Designing a minibinder against a nuclear transport factor 2 family protein

The target is a nuclear transport factor 2 family protein from Nocardiaceae.

Target sequence: MKSKRLSSEDMPGLEVRIRDIENRQRIVDLRSGFHHHLNSQDWHELAGLFSVSGVLDYGDFGFAQGRGEIYEYYSALIGKIVEFMPGASHAVLKNVPTAHKIELSADGSSAIGSCYFQEMVRFDDNNFVHLSMGRFFDKYVLVGDQWVFDSIELEHYWVVPKNEGWTADW

Starting binder sequence: RRQRMVIRKNEDGNPVGAVFRPSDDDGAVEEALEELRELFEKVGAKDEEVRFFLLFLIFLAAMMIDANRRRRRRR

Predicted starting complex, target first:
């Protein structure tokens, strides 16, 4: 039986592989943190997850560049929908990611990723829960020793009343 | 990424969801908004959940229209 021992020639390769594993975990934590702040409606902390020139490009659902505009995007969105919906004083939102895929650059200083999300929204004490699904497409950059979003794009697939279930063909 | 909203309805014509599909059609969201307004006018008071869902979709469609206007102004 043939076994391969680690040698001094393997050490630079091991260091790169360990670095890449750690960077993947830090990017997982960054993406998870986005959902935590979104679900807590902590817009200052959410905006802080982006680079200073970071872009939120949600296509037909909006655009913001820079931390100030990202803060205003979410604060204004929640304020407007709460004001619009009958009897609402606040929104309750849970957006949960799955299937997070990450591709690191060769030098480990940037990455791209994607995930699916599921989202439930209701308002105050009514039980009219809306369920939706979509995907986020991310660009990440390492700034100093901190991973941040350079951009996030959105692809929204559908929304249904939870009681109706999923009726879309895809 | 430009999308349009397609309102899904059951066999009785009642809304049961919305689907977002790729679209190059200027005005598709405005047509969806008009369809949503017509559906909202037809819904009786007893269908509170359907009315609430329609208002949510109307909000989304209006948001999409506003975002498209802002995008065109930047270009």

All the structures and binding outcomes here come from computation, and none has been measured.

How do the binder changes F53→I and F56→Y compare with the template, meaning the best design so far? Binding is predicted to be greatly impaired. The smaller I53 keeps the target's H130 and P161 but loses V159 and V160, while Y56 trades the target's I81 and M85 for V159. Thinner hydrophobic packing may be the cause, though either change could be responsible.

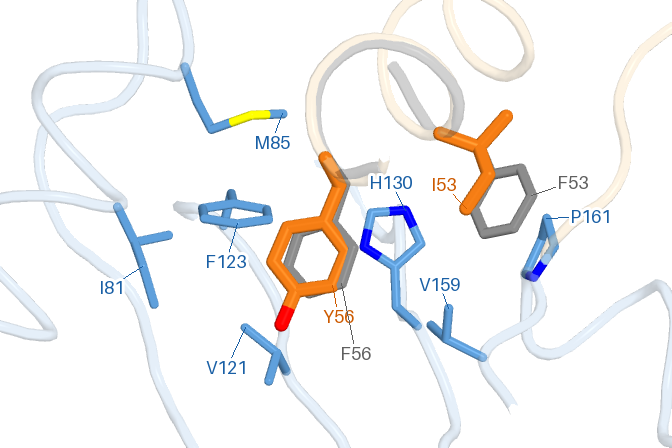
F56→Y and F53→I near the target's I81, H130, V159 and P161, with old side chains gray, new ones orange and target residues blue. Here and below, any dashes link polar atoms that lie close in one sampled model; the description keeps to bonds found in a majority of the models.

Are R1→M and A18→R worth making in the binder? Probably not, since predicted binding falls sharply. In the template, R1 forms a salt bridge with the target's E153, and A18 pairs backbone to backbone with the target's V159. Methionine lacks the charge, and arginine might crowd the paired strands, but the mutant cannot be placed reliably enough to tell.

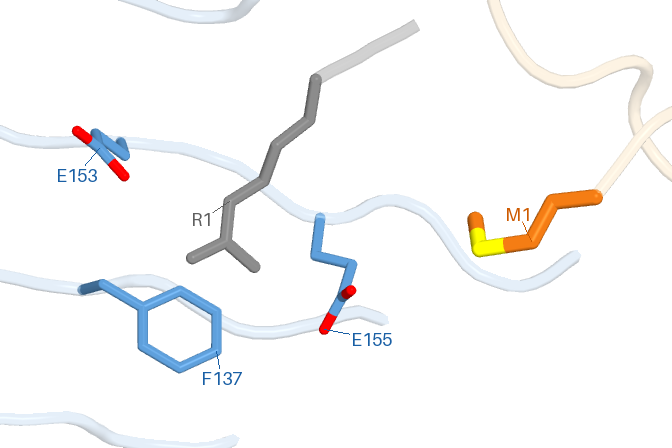
R1→M, with the mutant laid onto the template's pose, near the target's F137, E153 and E155.

Say we put Q3→T and F52→D into the binder: gain, loss or no real difference? A predicted gain, and this mutant becomes the template. T3 keeps a backbone hydrogen bond to the target's D60 and packs against it, giving up a bond to H156. F52 lies against the target's M85, P86, F123, F128 and H130, whereas D52 touches F128 and hydrogen bonds to H130. A small polar partner may suit that histidine better than a ring does, although the two changes cannot be separated.

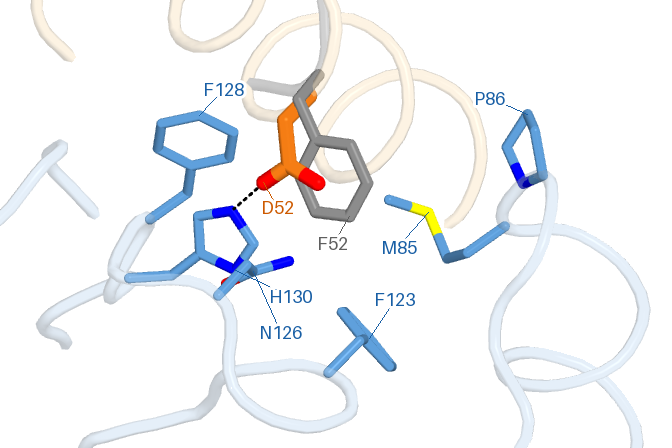
F52→D among the target's M85, P86, F123, F128 and H130.

What should we expect from T3→L and R21→E? Binding is likely comparable, so the template stays. L3 makes the same contacts with the target's D60 as threonine, as one might expect when the hydrogen bond comes from the backbone. The binder's R21 only grazes the target's W170 here, so E21, with no lasting contact, gives up little.

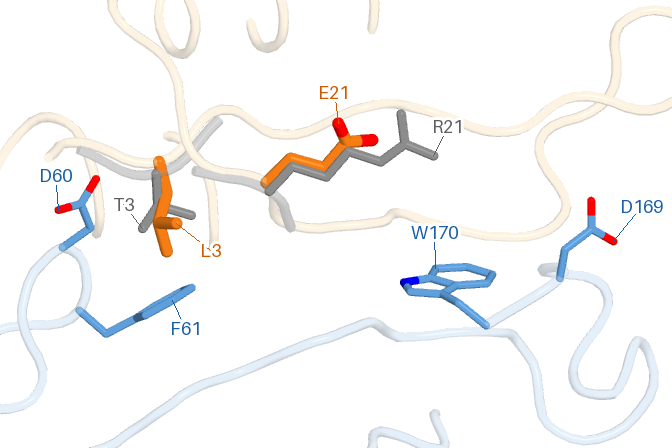
T3→L and R21→E with the target's D60, F61, D169 and W170.

Would F59→I and M64→I pay off in the binder's second helix? Probably not, as a large drop in binding is predicted. F59 spans L77, K80, I81 and F84 on a target helix, while I59 loses the first two and picks up M85. The binder's L55 and F56 also lose packing nearby. I64 keeps methionine's contacts with the target's D60 and F61, so suspicion leans toward the missing ring.

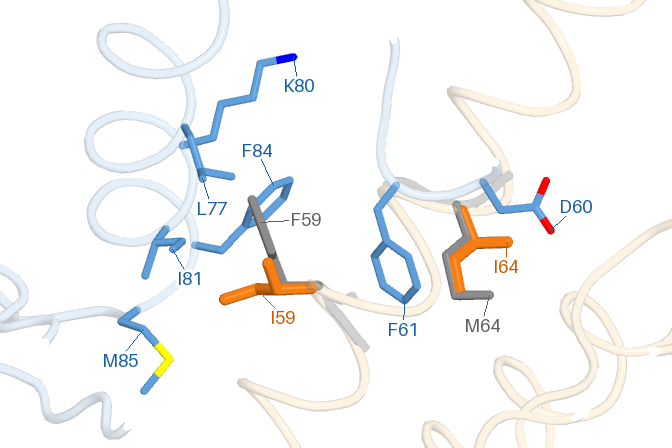
F59→I and M64→I with the target's D60, F61, L77, K80, I81 and F84.

Suppose the binder carries G17→P and D52→L: does binding rise, fall or hold? It falls steeply in the prediction, and no trustworthy bound structure emerges. G17 sits on the binder's second strand, just brushing the target's V159 to P161, and proline could distort that strand. Leucine also cannot make D52's hydrogen bond to the target's H130. Both explanations remain inferences.

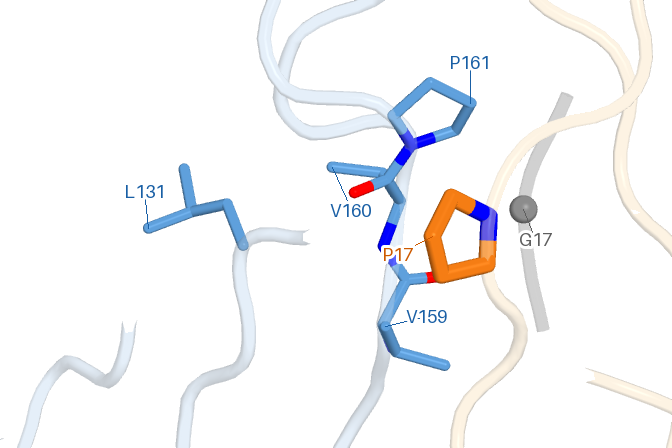
G17→P, with the mutant laid onto the template's pose, beside the target's V159, V160 and P161.

Where do G17→F and F59→V leave the binder relative to the template? Likely far behind. F17 reaches the target's W158, V160, W166 and A168, where glycine offers almost nothing. But V59 lets go of the target's L77 and K80, and the binder's L55 and I58 both lose the target's F84. The added contacts do not rescue a mutant that again lacks the ring at 59.

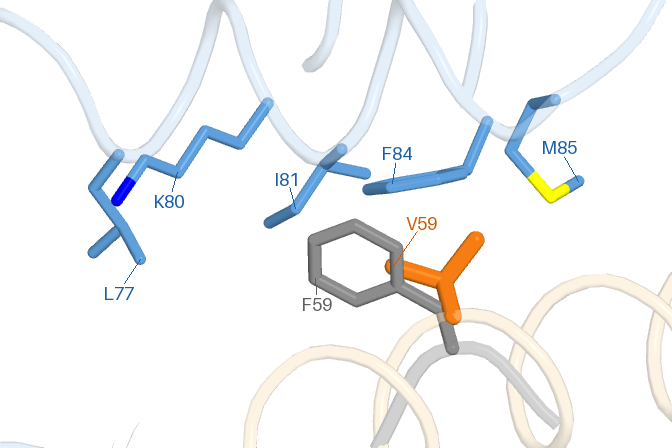
F59→V facing the target's L77, K80, I81, F84 and M85.

Is F59→V worthwhile together with E48→P? Probably not, because binding is predicted to fall. P48 touches the target's F128 just as glutamate does, while V59 holds only the target's I81 and F84. The binder's M63 takes up the target's L77, and its D66 forms a salt bridge with the target's K80, which may partly cover for the ring.

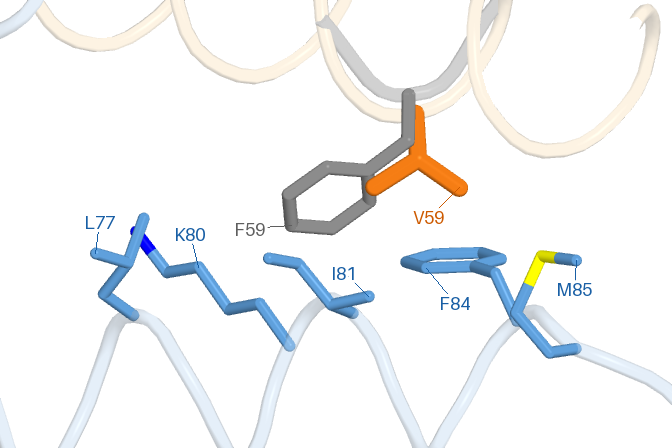
F59→V beside the target's L77, K80, I81 and F84.

If we build in R8→E and F56→Y, is that a gain, a loss or neither? Neither, by prediction, and the template stands. Binder position 8 has no stable contact here with either charge. Y56 keeps phenylalanine's contacts with the target's I81, V121, F123, H130 and V159, so the hydroxyl seems tolerated. That points toward F53→I in the first mutant, although the template there is different.

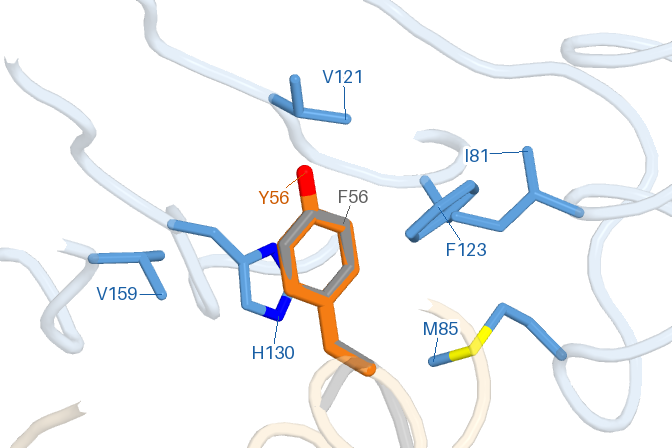
F56→Y among the target's I81, V121, F123, H130 and V159.

What is the expected outcome of R21→L and F59→E? Binding is likely much weaker. L21 gives up only a faint touch on the target's W170, but E59 retains just F84 of the ring's target partners. The binder's D52 also loses its bond to the target's H130. A charge is probably costly against this largely hydrophobic stretch of helix.

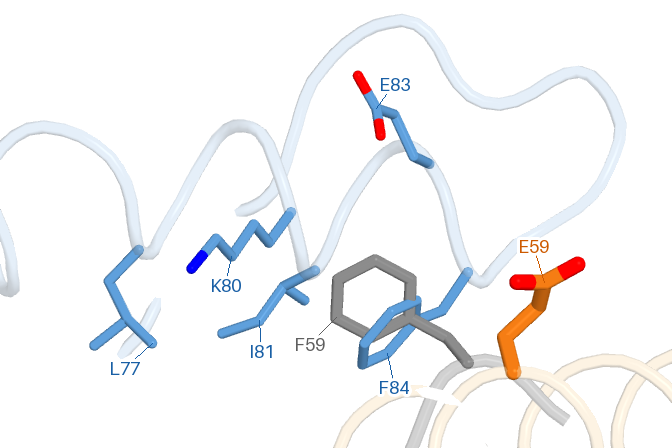
F59→E near the target's L77, K80, I81, E83 and F84.

Is there a case for V16→Y and A18→M on the binder's second strand? Probably not, with predicted binding far lower. Y16 keeps the target's E164 and adds T167, while M18 keeps the backbone bond to the target's V159 and adds packing there. The contacts do not explain the loss, though bulkier side chains may strain the strand pairing.

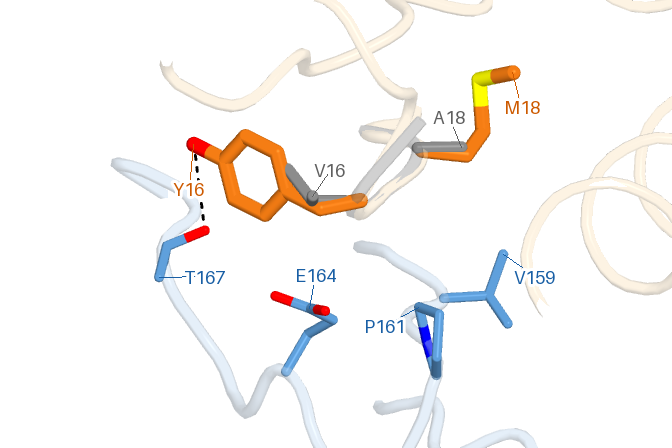
V16→Y and A18→M with the target's V159, P161, E164 and T167.

Say we engineer in E49→Q and M63→F: which way does binding go, if it moves at all? Up, in the prediction, and both changes join the template. Q49 still touches the target's F128 and adds a hydrogen bond to N163. Binder position 63 leaves the target's F61 for Y73 and L77, good partners for an aromatic ring, and the binder's L60 now covers F61. The binder's R71 shifts its salt bridge from the target's D60 to D57. Either change, or both, may bring the benefit.

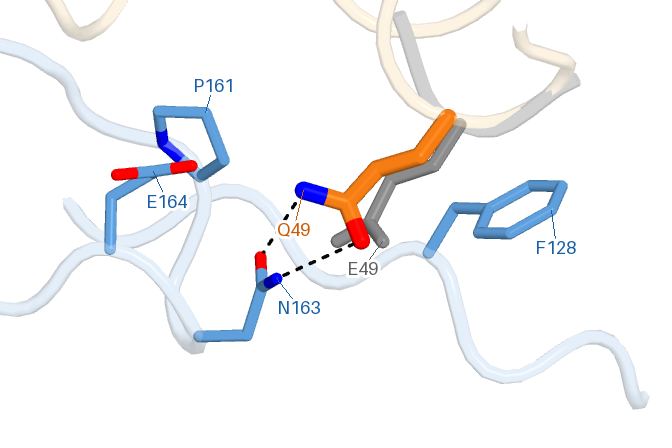
E49→Q near the target's F128, P161, N163 and E164.

How do R2→H and F56→Y fare against this template? Binding is likely comparable. H2 loses arginine's salt bridge to the target's D60, perhaps offset by a new hydrogen bond from the binder's T3 to that residue. Y56 keeps the target's I81, F123, H130 and V159 and adds V121, again suggesting that either ring fits.

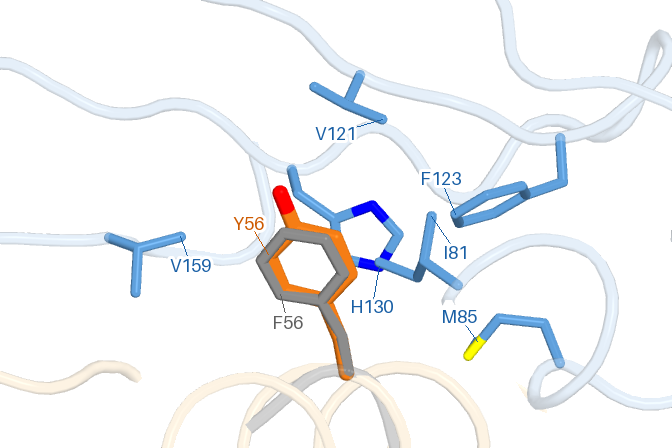
F56→Y with the target's I81, V121, F123, H130 and V159.

Should the binder take on F63→Y and M64→I? Probably not, since a large loss of binding is predicted. Y63 leaves the target's Y73 and L77 for F61 and F84, and hydrogen bonds to the F61 backbone. Its hydroxyl may draw the ring away from a better site. I64 still contacts the target's D60 and F61, yet both mutants carrying it fare badly, so it may share the blame.

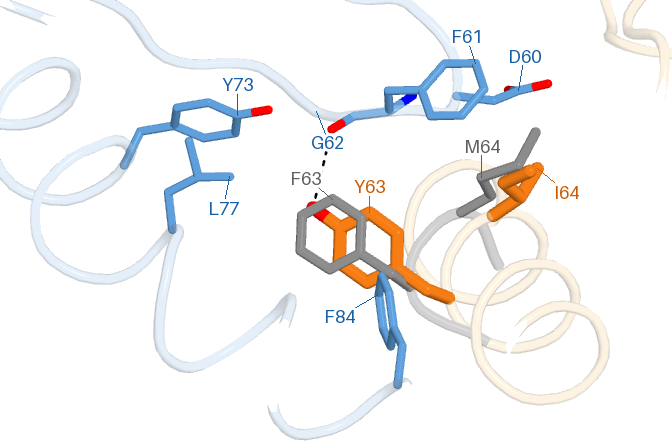
F63→Y and M64→I with the target's D60, F61, Y73, L77 and F84.

With V16→D and L55→I in the binder, do we gain, lose or stay level? We lose predicted binding. V16 rests against the target's E164 and T167, with a backbone bond to the latter. D16 drops T167 and sets a negative charge beside E164, making repulsion a plausible cause. I55 keeps leucine's contacts with the target's F84, M85 and P86, though the neighboring F56 loses the target's V159.

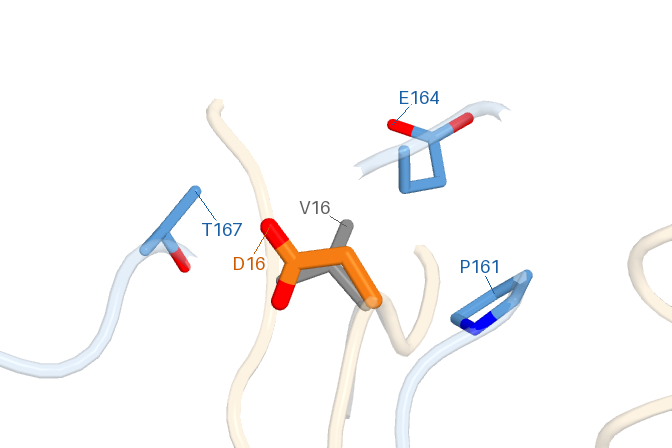
V16→D beside the target's P161, E164 and T167.

What do E48→P and D52→N do relative to the template? Likely very little to binding, and neither is kept. Both positions still touch the target's F128, and N52 preserves the hydrogen bond to its H130, so that bond may matter more than the charge. Proline's apparent harmlessness here also implicates F59→V in their earlier pairing.

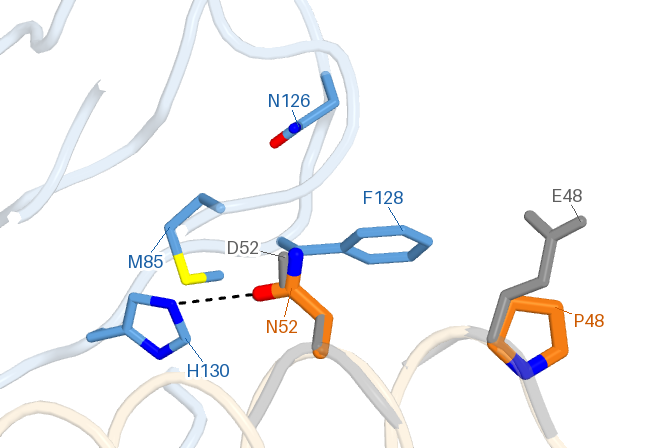
D52→N and E48→P near the target's M85, N126, F128 and H130.

Are R2→K and F20→W worth adopting? Not for binding, which is expected to stay about the same. K2 loses the salt bridge to the target's D60 as the binder's T3 gains a hydrogen bond there. W20 keeps the backbone pairing with the target's Y157 and the packing against F61, H156, W158 and V159, so the larger ring seems to fit without adding anything.

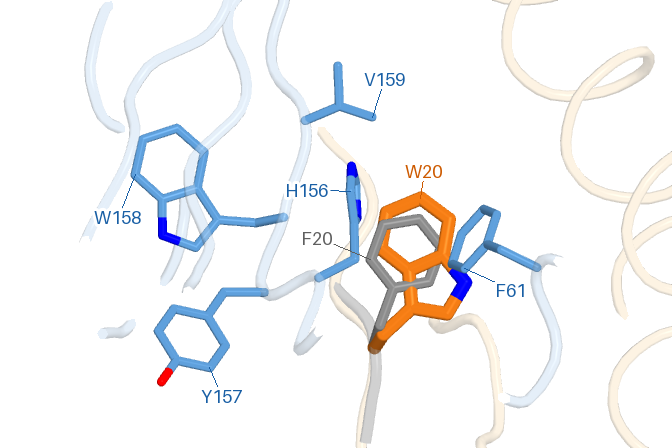
F20→W against the target's F61, H156, Y157, W158 and V159.

The best design overall carries Q3→T, E49→Q, F52→D and M63→F. It is predicted to bind far better than the start, and its interface is modelled with confidence.

Final binder sequence: RRTRMVIRKNEDGNPVGAVFRPSDDDGAVEEALEELRELFEKVGAKDEQVRDFLLFLIFLAAFMIDANRRRRRRR

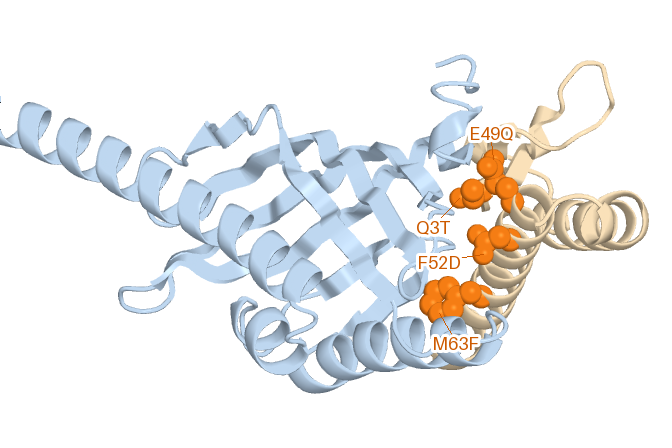
The whole final complex, with the target pale blue, the binder pale orange and the side chains that differ from the start as orange spheres.

The predictions favor a binder that pairs a strand with the target's Y157 and V159 and lays an aromatic helix face alongside. On that helix, they favor phenylalanine at 59 against the target's L77, K80, I81 and F84, probably also at 53 and 63, and either phenylalanine or tyrosine at 56. Methionine is the safer choice at 64. Polar residues suit the early part of the helix, with aspartate or asparagine at 52 for the target's H130 and glutamine at 49 for its N163.

On the binder's strand, the predictions favor phenylalanine or tryptophan at 20 and the small V16, G17 and A18, while positions 2, 3, 8 and 21 tolerate some variation. They argue against shrinking or charging position 59 and, less certainly, against bulk at 16 to 18, proline at 17, a hydroxyl at 63 or an acid beside the target's E164.